# Reviewing a minibinder against the phosphocarrier protein NPr

The binder covered a mostly helical surface of the phosphocarrier protein NPr from Alphaproteobacteria. One helix there offered alanines and a valine among charged side chains, and a neighbouring helical stretch formed a hydrophobic patch of isoleucine, leucine and methionine. The 70-residue starting design laid two helices across this surface.

Target sequence: MTDTVTRQIEIVNEKGLHARAAAKLVEVVEGFDAQAEVSQDGQTTGADSIMGLLMLAASRGTTIDVRAWGPDAEALADAVSALVADRFGEDM

Starting binder sequence: SLSVRERVLLDKPIFLMLVKIIPEQFAEEERKNLSGGEREEVQRDKRLAERQIEEKRQEVQRKMKAVFGQ

This is the structural model for those sequences.
């Protein structure tokens, strides 16, 4: 019951993990029966915290690590990967 | 806005995030010439951020009460 799903995800949108992108990530996470943490450069935060995500300062071209667990962990990890690949819904 | 006591309990990066960085980033988004649907999405994202800012404010207030007896 301690298995986790992990993904390494490259940030591809121009503004990176800014306030609105962080809000969209939190909204996605809240939609699943699972939890996740996001890490970069030795810093880790819960994926449910806009402020924590912003403190990572993840910029375009860098990689975040997402670690998810819970009943929906695989679906959550897939949804986060898709959101980031979609540039958080931004044109650039 | 945060009181002086709340500033004492928050480190400076968190305080700056709450009072300046997050509000300014949403203000930039709100200034764009957006469709009605896009504007609604910006407001939804902003409401989530405002909820978390308010939750943090309440947490700080509870910590101040526990530390200072108020």
């Amino acid at each position: 019951m301690t298995d986790t799903v992990t993904r390494q995800i490259e940030i591809v949108n121009e503004k990176g993990l800014h306030a609105r992108a962080a809000a969209k990530l939190v909204e996605v996470v809240e939609g699943f029966d699972a939890q996740a943490e996001v890490s970069q450069d030795g810093q880790t935060t819960g994926a449910d915290s806009i402020m924590g995500l912003l403190m990572l300062a993840a910029s375009r071209g860098t990689t975040i690590d997402v670690r998810a667990w819970g009943p929906d962990a695989e679906a959550l990890a897939d949804a986060v990967s898709a959101l980031v690949a979609d540039r958080f819904g931004e044109d650039m | 806005s945060l009181s002086v006591r709340e500033r004492v309990l928050l480190d400076k990066p968190i305080f700056l995030m709450l009072v300046k960085i997050i509000p300014e980033q949403f203000a930039e988004e709100e200034r764009k010439n957006l469709s009605g649907g896009e504007r609604e999405e910006v407001q939804r994202d902003k409401r989530l951020a405002e909820r978390q800012i308010e939750e943090k404010r309440q947490e700080v207030q509870r910590k101040m009460k526990a530390v200072f007896g108020q």

All structures and binding effects described here were computed, and none was measured. In each round, a script made substitutions in the incumbent, the best design up to that point, and the variant was compared with it. Substitutions always refer to the binder.

## Round 1: F26→T and E29→I

Together, F26→T and E29→I were predicted to weaken binding greatly. In the binder's first helix, F26 had rested against target A19 and R20, while E29 had formed salt bridges with target K15 and R20. Threonine offers much less surface than an aromatic ring, and isoleucine has no charge to pair. Either loss could have mattered, but the variant could not be placed reliably on the target. The starting design remained the incumbent.

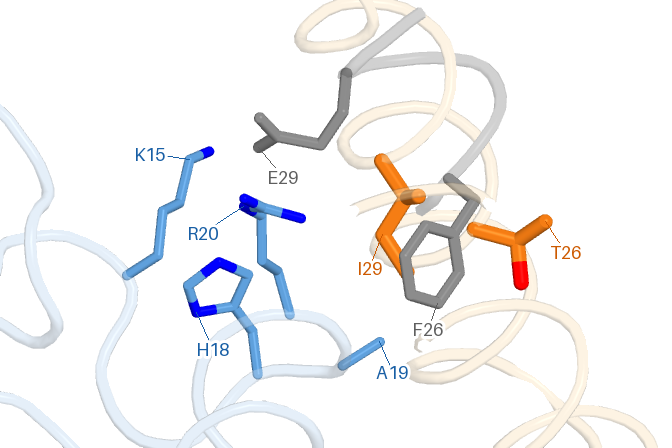
F26→T and E29→I are shown with old side chains in gray, new ones in orange, and target K15, H18, A19 and R20 in blue. The close-ups each come from a single predicted structure, whose polar contacts are dashed; the text goes by what most predictions agree on, which may be fewer bonds.

## Round 2: I22→L and K56→E

A large loss of binding was predicted for I22→L with K56→E, and neither was kept. In the first helix, L22 retained isoleucine's contact with target L54 and also reached target A19 and I50. In the second, E56 still lay against target M51 and added a hydrogen bond to target S49. These contacts did not explain the loss, and showed that touching more of the target need not improve a design.

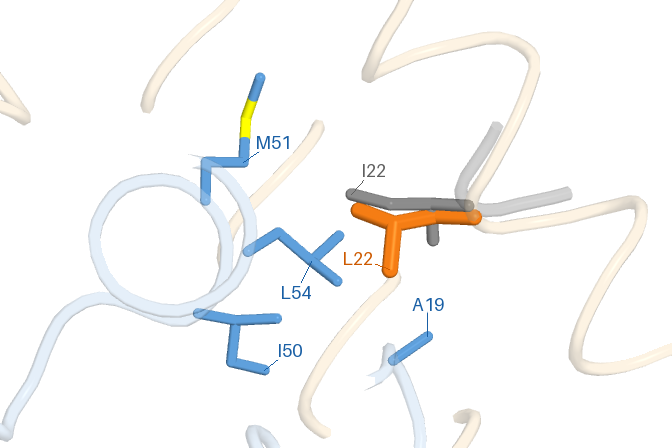
I22→L is shown beside target A19, I50, M51 and L54.

## Round 3: F26→R and K32→S

Combining F26→R with K32→S was predicted to weaken binding severely, so the incumbent stood. No dependable model of the complex emerged. Serine in the binder's loop removed a positive charge near target K15, which seemed unlikely to hurt. Suspicion therefore fell on arginine, which replaced the ring covering target A19 and R20 with a charge that could repel the latter.

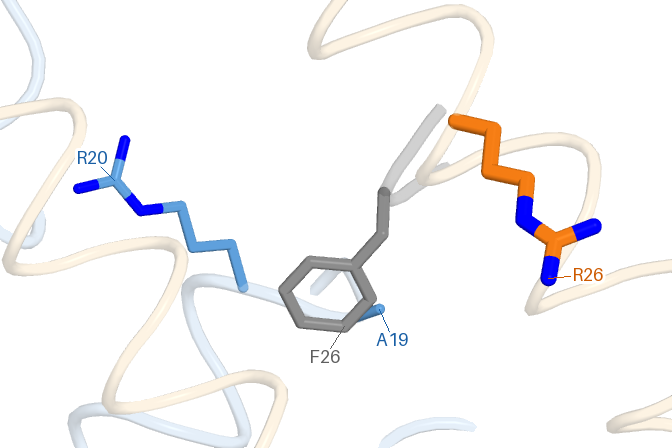
F26→R is overlaid on the earlier design's pose, next to target A19 and R20.

## Round 4: E29→Q and R51→I

Predicted binding fell sharply with E29→Q and R51→I, and both were discarded. Binder E29 had paired with target K15 and R20, and binder R51, in the second helix, with target E30. The variant's position on the target was uncertain. Neutralizing a charge on each helix at once may have removed too much of the attraction that oriented this design.

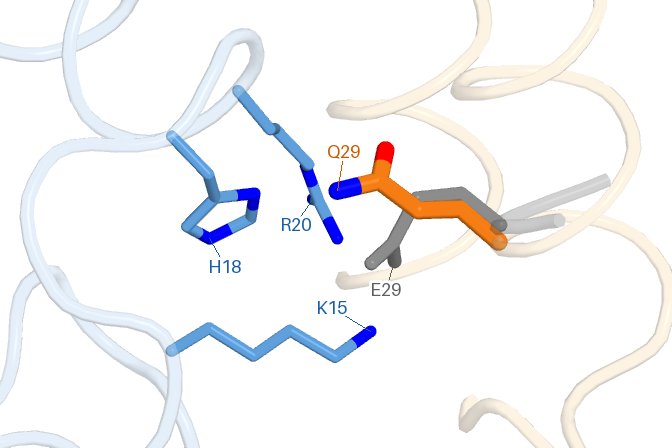
E29→Q is superimposed on the earlier design's pose, near target K15, H18 and R20.

## Round 5: R44→Y and L48→I

The pair R44→Y and L48→I was predicted to weaken binding markedly and was dropped. In the binder's second helix, R44 had only grazed target E27, whereas L48 had nestled among target A23, V26, E27 and I50. Isoleucine branches closer to the backbone than leucine and may have fitted that hollow poorly. Without a trustworthy complex, a penalty from the tyrosine could not be excluded.

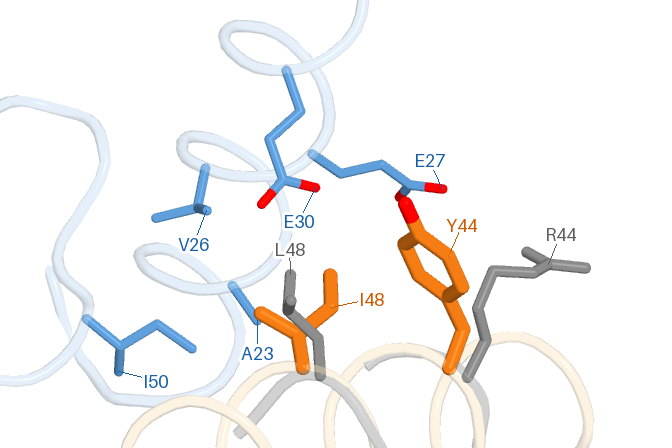
R44→Y and L48→I are laid over the earlier design's pose, with target A23, V26, E27, E30 and I50.

## Round 6: D45→E and L48→F

With D45→E and L48→F, binding was predicted to be far weaker, leaving the starting design in place. Binder D45 had formed salt bridges with target R20 and K24, one helical turn from where binder L48 met target V26 and I50. Each substitution kept the chemical class but enlarged the side chain. Crowding was thus a plausible cause, though no reliable bound arrangement was available to confirm it.

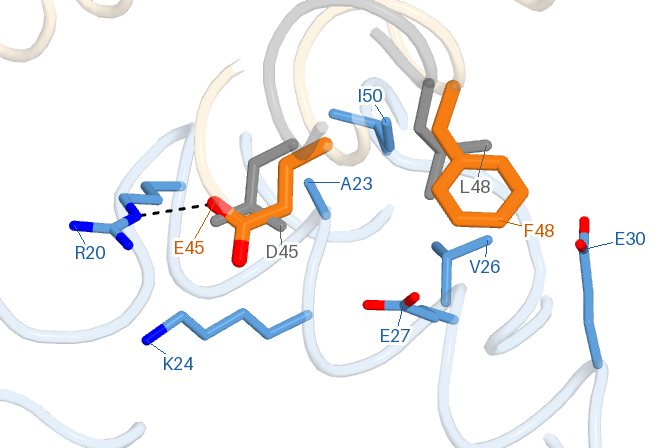
D45→E and L48→F are shown with target R20, A23, K24, V26, E27, E30 and I50.

## Round 7: K20→R and D45→L

K20→R and D45→L were predicted to strengthen binding, and this variant became the incumbent. Binder position 20 made no lasting target contact with either side chain. At position 45, aspartate had paired with target R20 and K24 but also sat near the negative charge of target E27. Leucine gave up those salt bridges and lay against target A23, K24 and E27.

Nearby, binder E41 gained contact with target K24 and binder R44 with target E27, while binder V42 and L48 lost touch with target R20 and A23, respectively. Lysine and glutamate have hydrocarbon stems, so leucine probably found a nonpolar seat while relieving a repulsion. Its effect was not separated from that of K20→R.

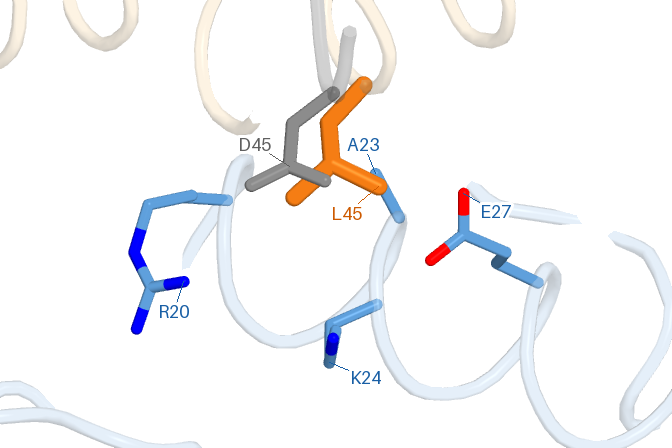
D45→L is shown among target R20, A23, K24 and E27.

## Round 8: K32→T and R51→Y

Predicted binding was essentially unchanged by K32→T and R51→Y, so neither was adopted. Threonine removed the loop's positive charge near target K15, tyrosine gave up the salt bridge to target E30, and neither held a contact of its own. The lost repulsion and lost attraction may have cancelled, or both may have been minor, as charge interactions exposed to water often are.

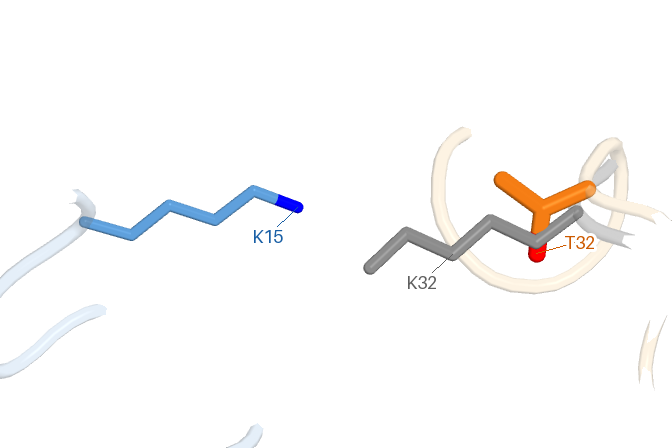
K32→T is shown near target K15.

## Round 9: E29→I and L48→M

E29→I with L48→M was predicted to leave binding about the same, and the incumbent stayed. Binder I29 still touched target R20, without glutamate's salt bridges or its unfavorable charge near target E90. Binder M48 kept leucine's contacts with target V26, E27 and I50 and added target A23, suggesting that a flexible chain could adapt to this hollow. Binder R44 and R51 lost contacts with target E27 and E30, respectively. E29→I had also appeared in round 1, so its tolerance here pointed toward F26→T as the trouble there, although the backgrounds differed.

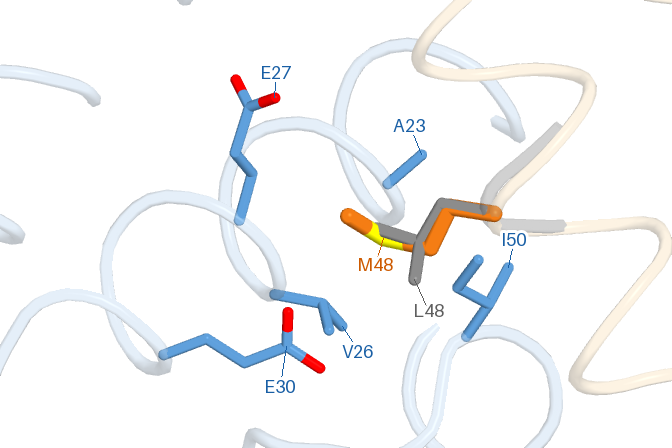
L48→M is shown with target A23, V26, E27, E30 and I50.

## Round 10: F15→G and F26→E

Introducing F15→G and F26→E was predicted to weaken binding drastically, and the variant was rejected. It had no well-defined placement. The first helix lost two rings, one that had covered target M51 and one that had covered target A19 and R20. Glycine also tends to destabilize helices, and glutamate is a poor partner for alanine, so either substitution could have been costly.

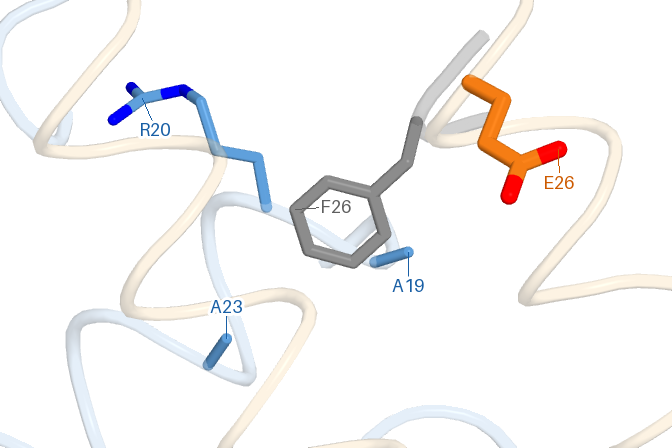
F26→E is overlaid on the earlier design's pose, beside target A19, R20 and A23.

## Round 11: L48→V and A49→F

Much weaker binding was predicted for L48→V and A49→F, which were not carried forward. Binder L48 had reached target V26, E27 and I50, while binder A49 had just brushed that same isoleucine. Valine may have left a gap, and phenylalanine may have needed more room than was available. Both remained inferences, since the modelled complex was unreliable.

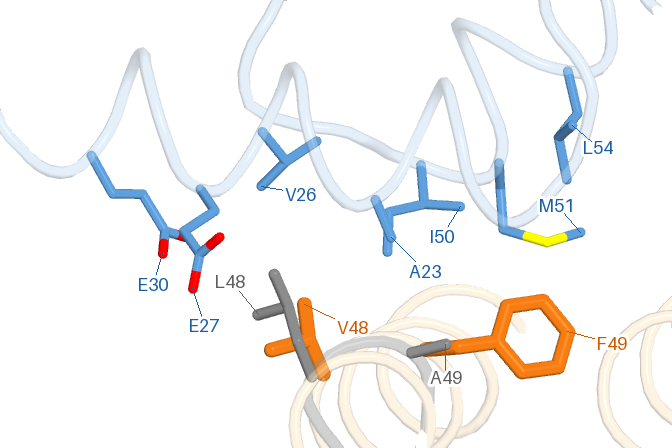
L48→V and A49→F are shown with target A23, V26, E27, E30, I50, M51 and L54.

## Round 12: D11→E and K12→Y

D11→E and K12→Y were predicted to strengthen binding, and both entered the incumbent. Neither of these first-helix positions touched the target consistently before or after, so the contacts offered no explanation. Glutamate favors helices more than aspartate does, which made an indirect effect on the binder's fold one possibility.

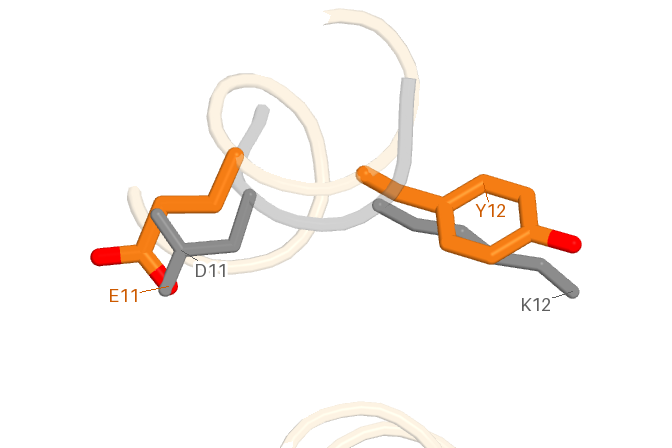
D11→E and K12→Y are shown, with no target residue close enough to draw.

## Round 13: L18→D and F26→Y

L18→D together with F26→Y was predicted to weaken binding greatly, and the incumbent was retained. Binder L18 had sat against target M51, L54 and M55, a hydrophobic patch where burying aspartate's charge would probably be expensive. Tyrosine added only a hydroxyl to the ring facing target A19 and R20. Because the two came together and gave no credible complex, its own effect stayed unknown.

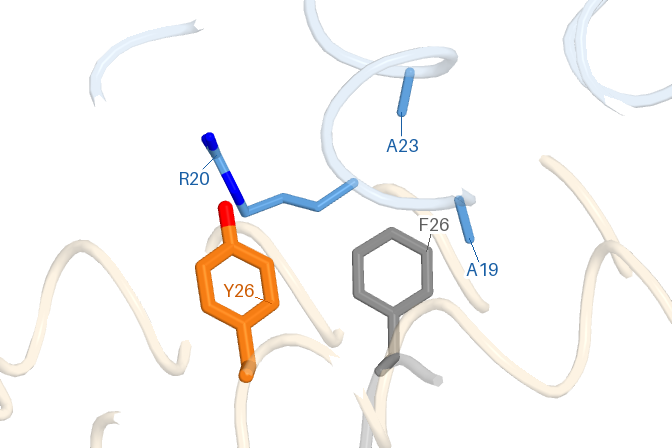
F26→Y is superimposed on the earlier design's pose, with target A19, R20 and A23.

## Round 14: M17→Q and Q52→Y

The prediction for M17→Q and Q52→Y was weaker binding, so both were set aside. Binder position 17 lost only a glancing contact with target M55. Binder Q52 had hydrogen-bonded to the backbone of target D48 and I50. Tyrosine instead bonded to target S49 and the backbone of target M51, lying along target residues 49 to 51. Binder E38 and V42 also gained contacts with target R20. The decline despite these additions suggested that glutamine's particular backbone bonds were valuable, though M17→Q may have contributed.

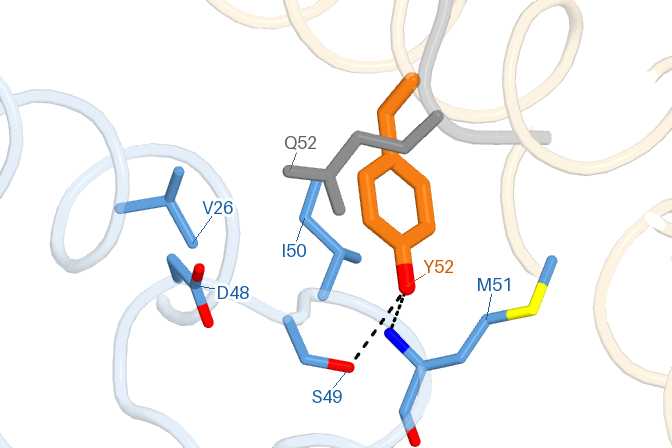
Q52→Y is shown with target V26, D48, S49, I50 and M51.

## Round 15: P13→A and P23→Y

Binding was predicted to strengthen with P13→A and P23→Y, making this variant the incumbent. Neither position had a persistent target contact just before or after the change, and binder L18 lost contact with target L54, so the interface did not account for the gain. Proline lacks the backbone hydrogen used in helical bonding, and replacing both may have steadied the first helix.

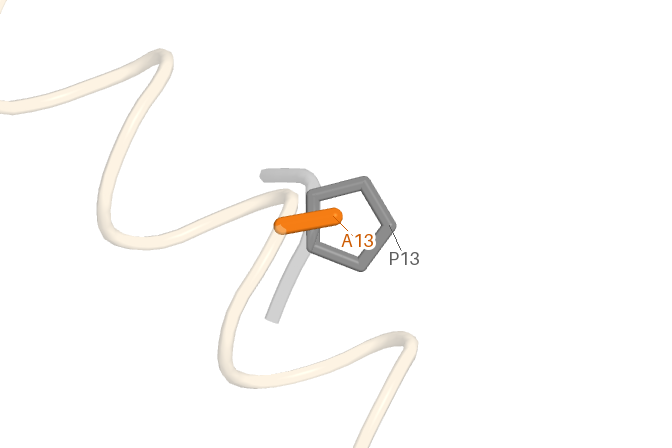
P13→A is shown, with no target residue near enough to appear.

## Round 16: F15→M and E29→R

F15→M and E29→R made little difference to predicted binding and were not kept. Methionine preserved the contact with target M51. Arginine lost the salt bridge to target K15 and put a positive charge against target R20. Elsewhere, binder E41 lost its salt bridge to target R20, while binder I22 gained contact with target I50 and M51, and binder R44 with target E27. The added packing may have offset poorer charge pairing.

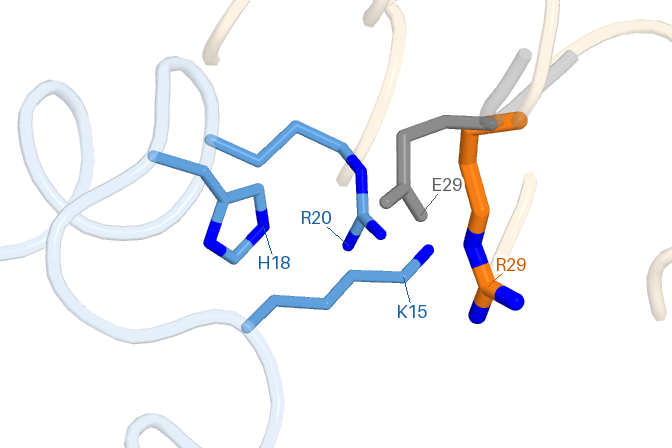
E29→R is shown beside target K15, H18 and R20.

## Round 17: R44→M and I53→L

Predicted binding held level with R44→M and I53→L, leaving the incumbent unchanged. Binder R44 had paired with target E27 while sitting near the positive charge of target K24. Methionine gave up both interactions and simply leaned on that glutamate. Binder L53 made fuller contact with target M51 than isoleucine had, and binder L48 regained target I50. The trade of charge for nonpolar contact appeared roughly even.

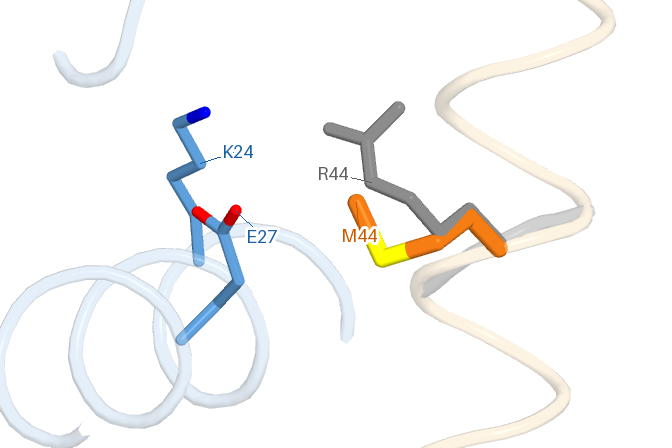
R44→M is shown with target K24 and E27.

## Round 18: L48→F and Q52→N

L48→F and Q52→N were predicted to weaken binding, and the incumbent held. Phenylalanine kept target V26 and E27 and added target E30 and I50, while asparagine preserved the hydrogen bonds to the backbone of target D48 and I50. Binder V19, I22 and I53 gained contact with target M51, but binder L45 lost target E27. The contacts gave no clear cause; a bulkier ring beside a shorter amide may have strained the fit of the second helix.

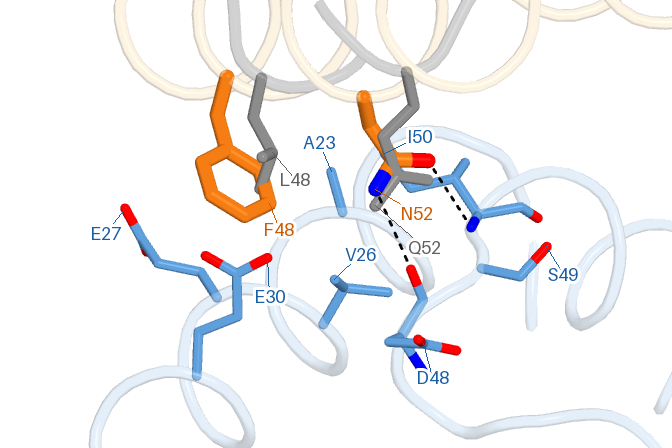
L48→F and Q52→N are shown with target A23, V26, E27, E30, D48, S49 and I50.

## The resulting design

The best design was the incumbent from round 15, carrying D11→E, K12→Y, P13→A, K20→R, P23→Y and D45→L. It was predicted to bind far more strongly than the starting design, and its interface was modelled with confidence. Of the new residues, only L45 steadily touched the target.

Final binder sequence: SLSVRERVLLEYAIFLMLVRIIYEQFAEEERKNLSGGEREEVQRLKRLAERQIEEKRQEVQRKMKAVFGQ

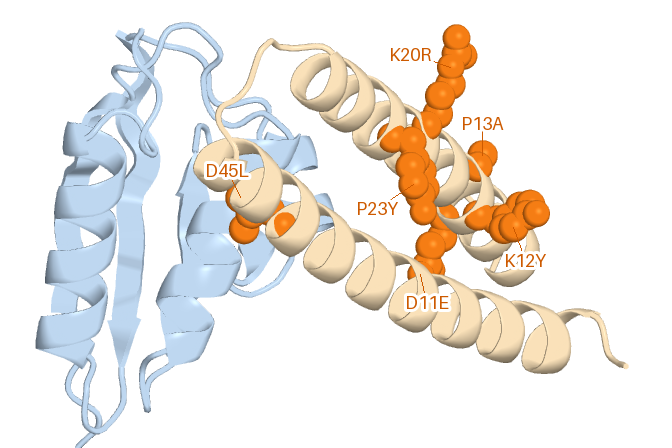
The whole final complex is shown with the target in pale blue, the binder in pale orange, and side chains that differ from the start as orange spheres.

## What this target wants from a binder

Along the binder's first helix, the predictions favored a nonpolar face, with I14, F15, L18 and I22 covering target M51, L54 and M55. Binder Q25 bonded to the backbone of target A19, and binder F26 covered target A19 and R20. Every variant that replaced F26 fared far worse, although each carried a second substitution.

On the second helix, they favored leucine at 45 against target A23, K24 and E27, leucine or methionine at 48 by target V26, and glutamine at 52 for the backbone of target D48 and I50. Charges at binder positions 29, 32, 44 and 51 appeared negotiable in designs carrying L45. Substitutions away from the interface, including removal of the first helix's prolines, also accompanied predicted gains.

With the caution that all substitutions came in pairs, the predictions argued against glycine or charged residues on the binder's nonpolar face, β-branched or aromatic residues at 48, and bulky rings at 49 or 52. Shape and chemical fit appeared to matter more than the sheer extent of contact.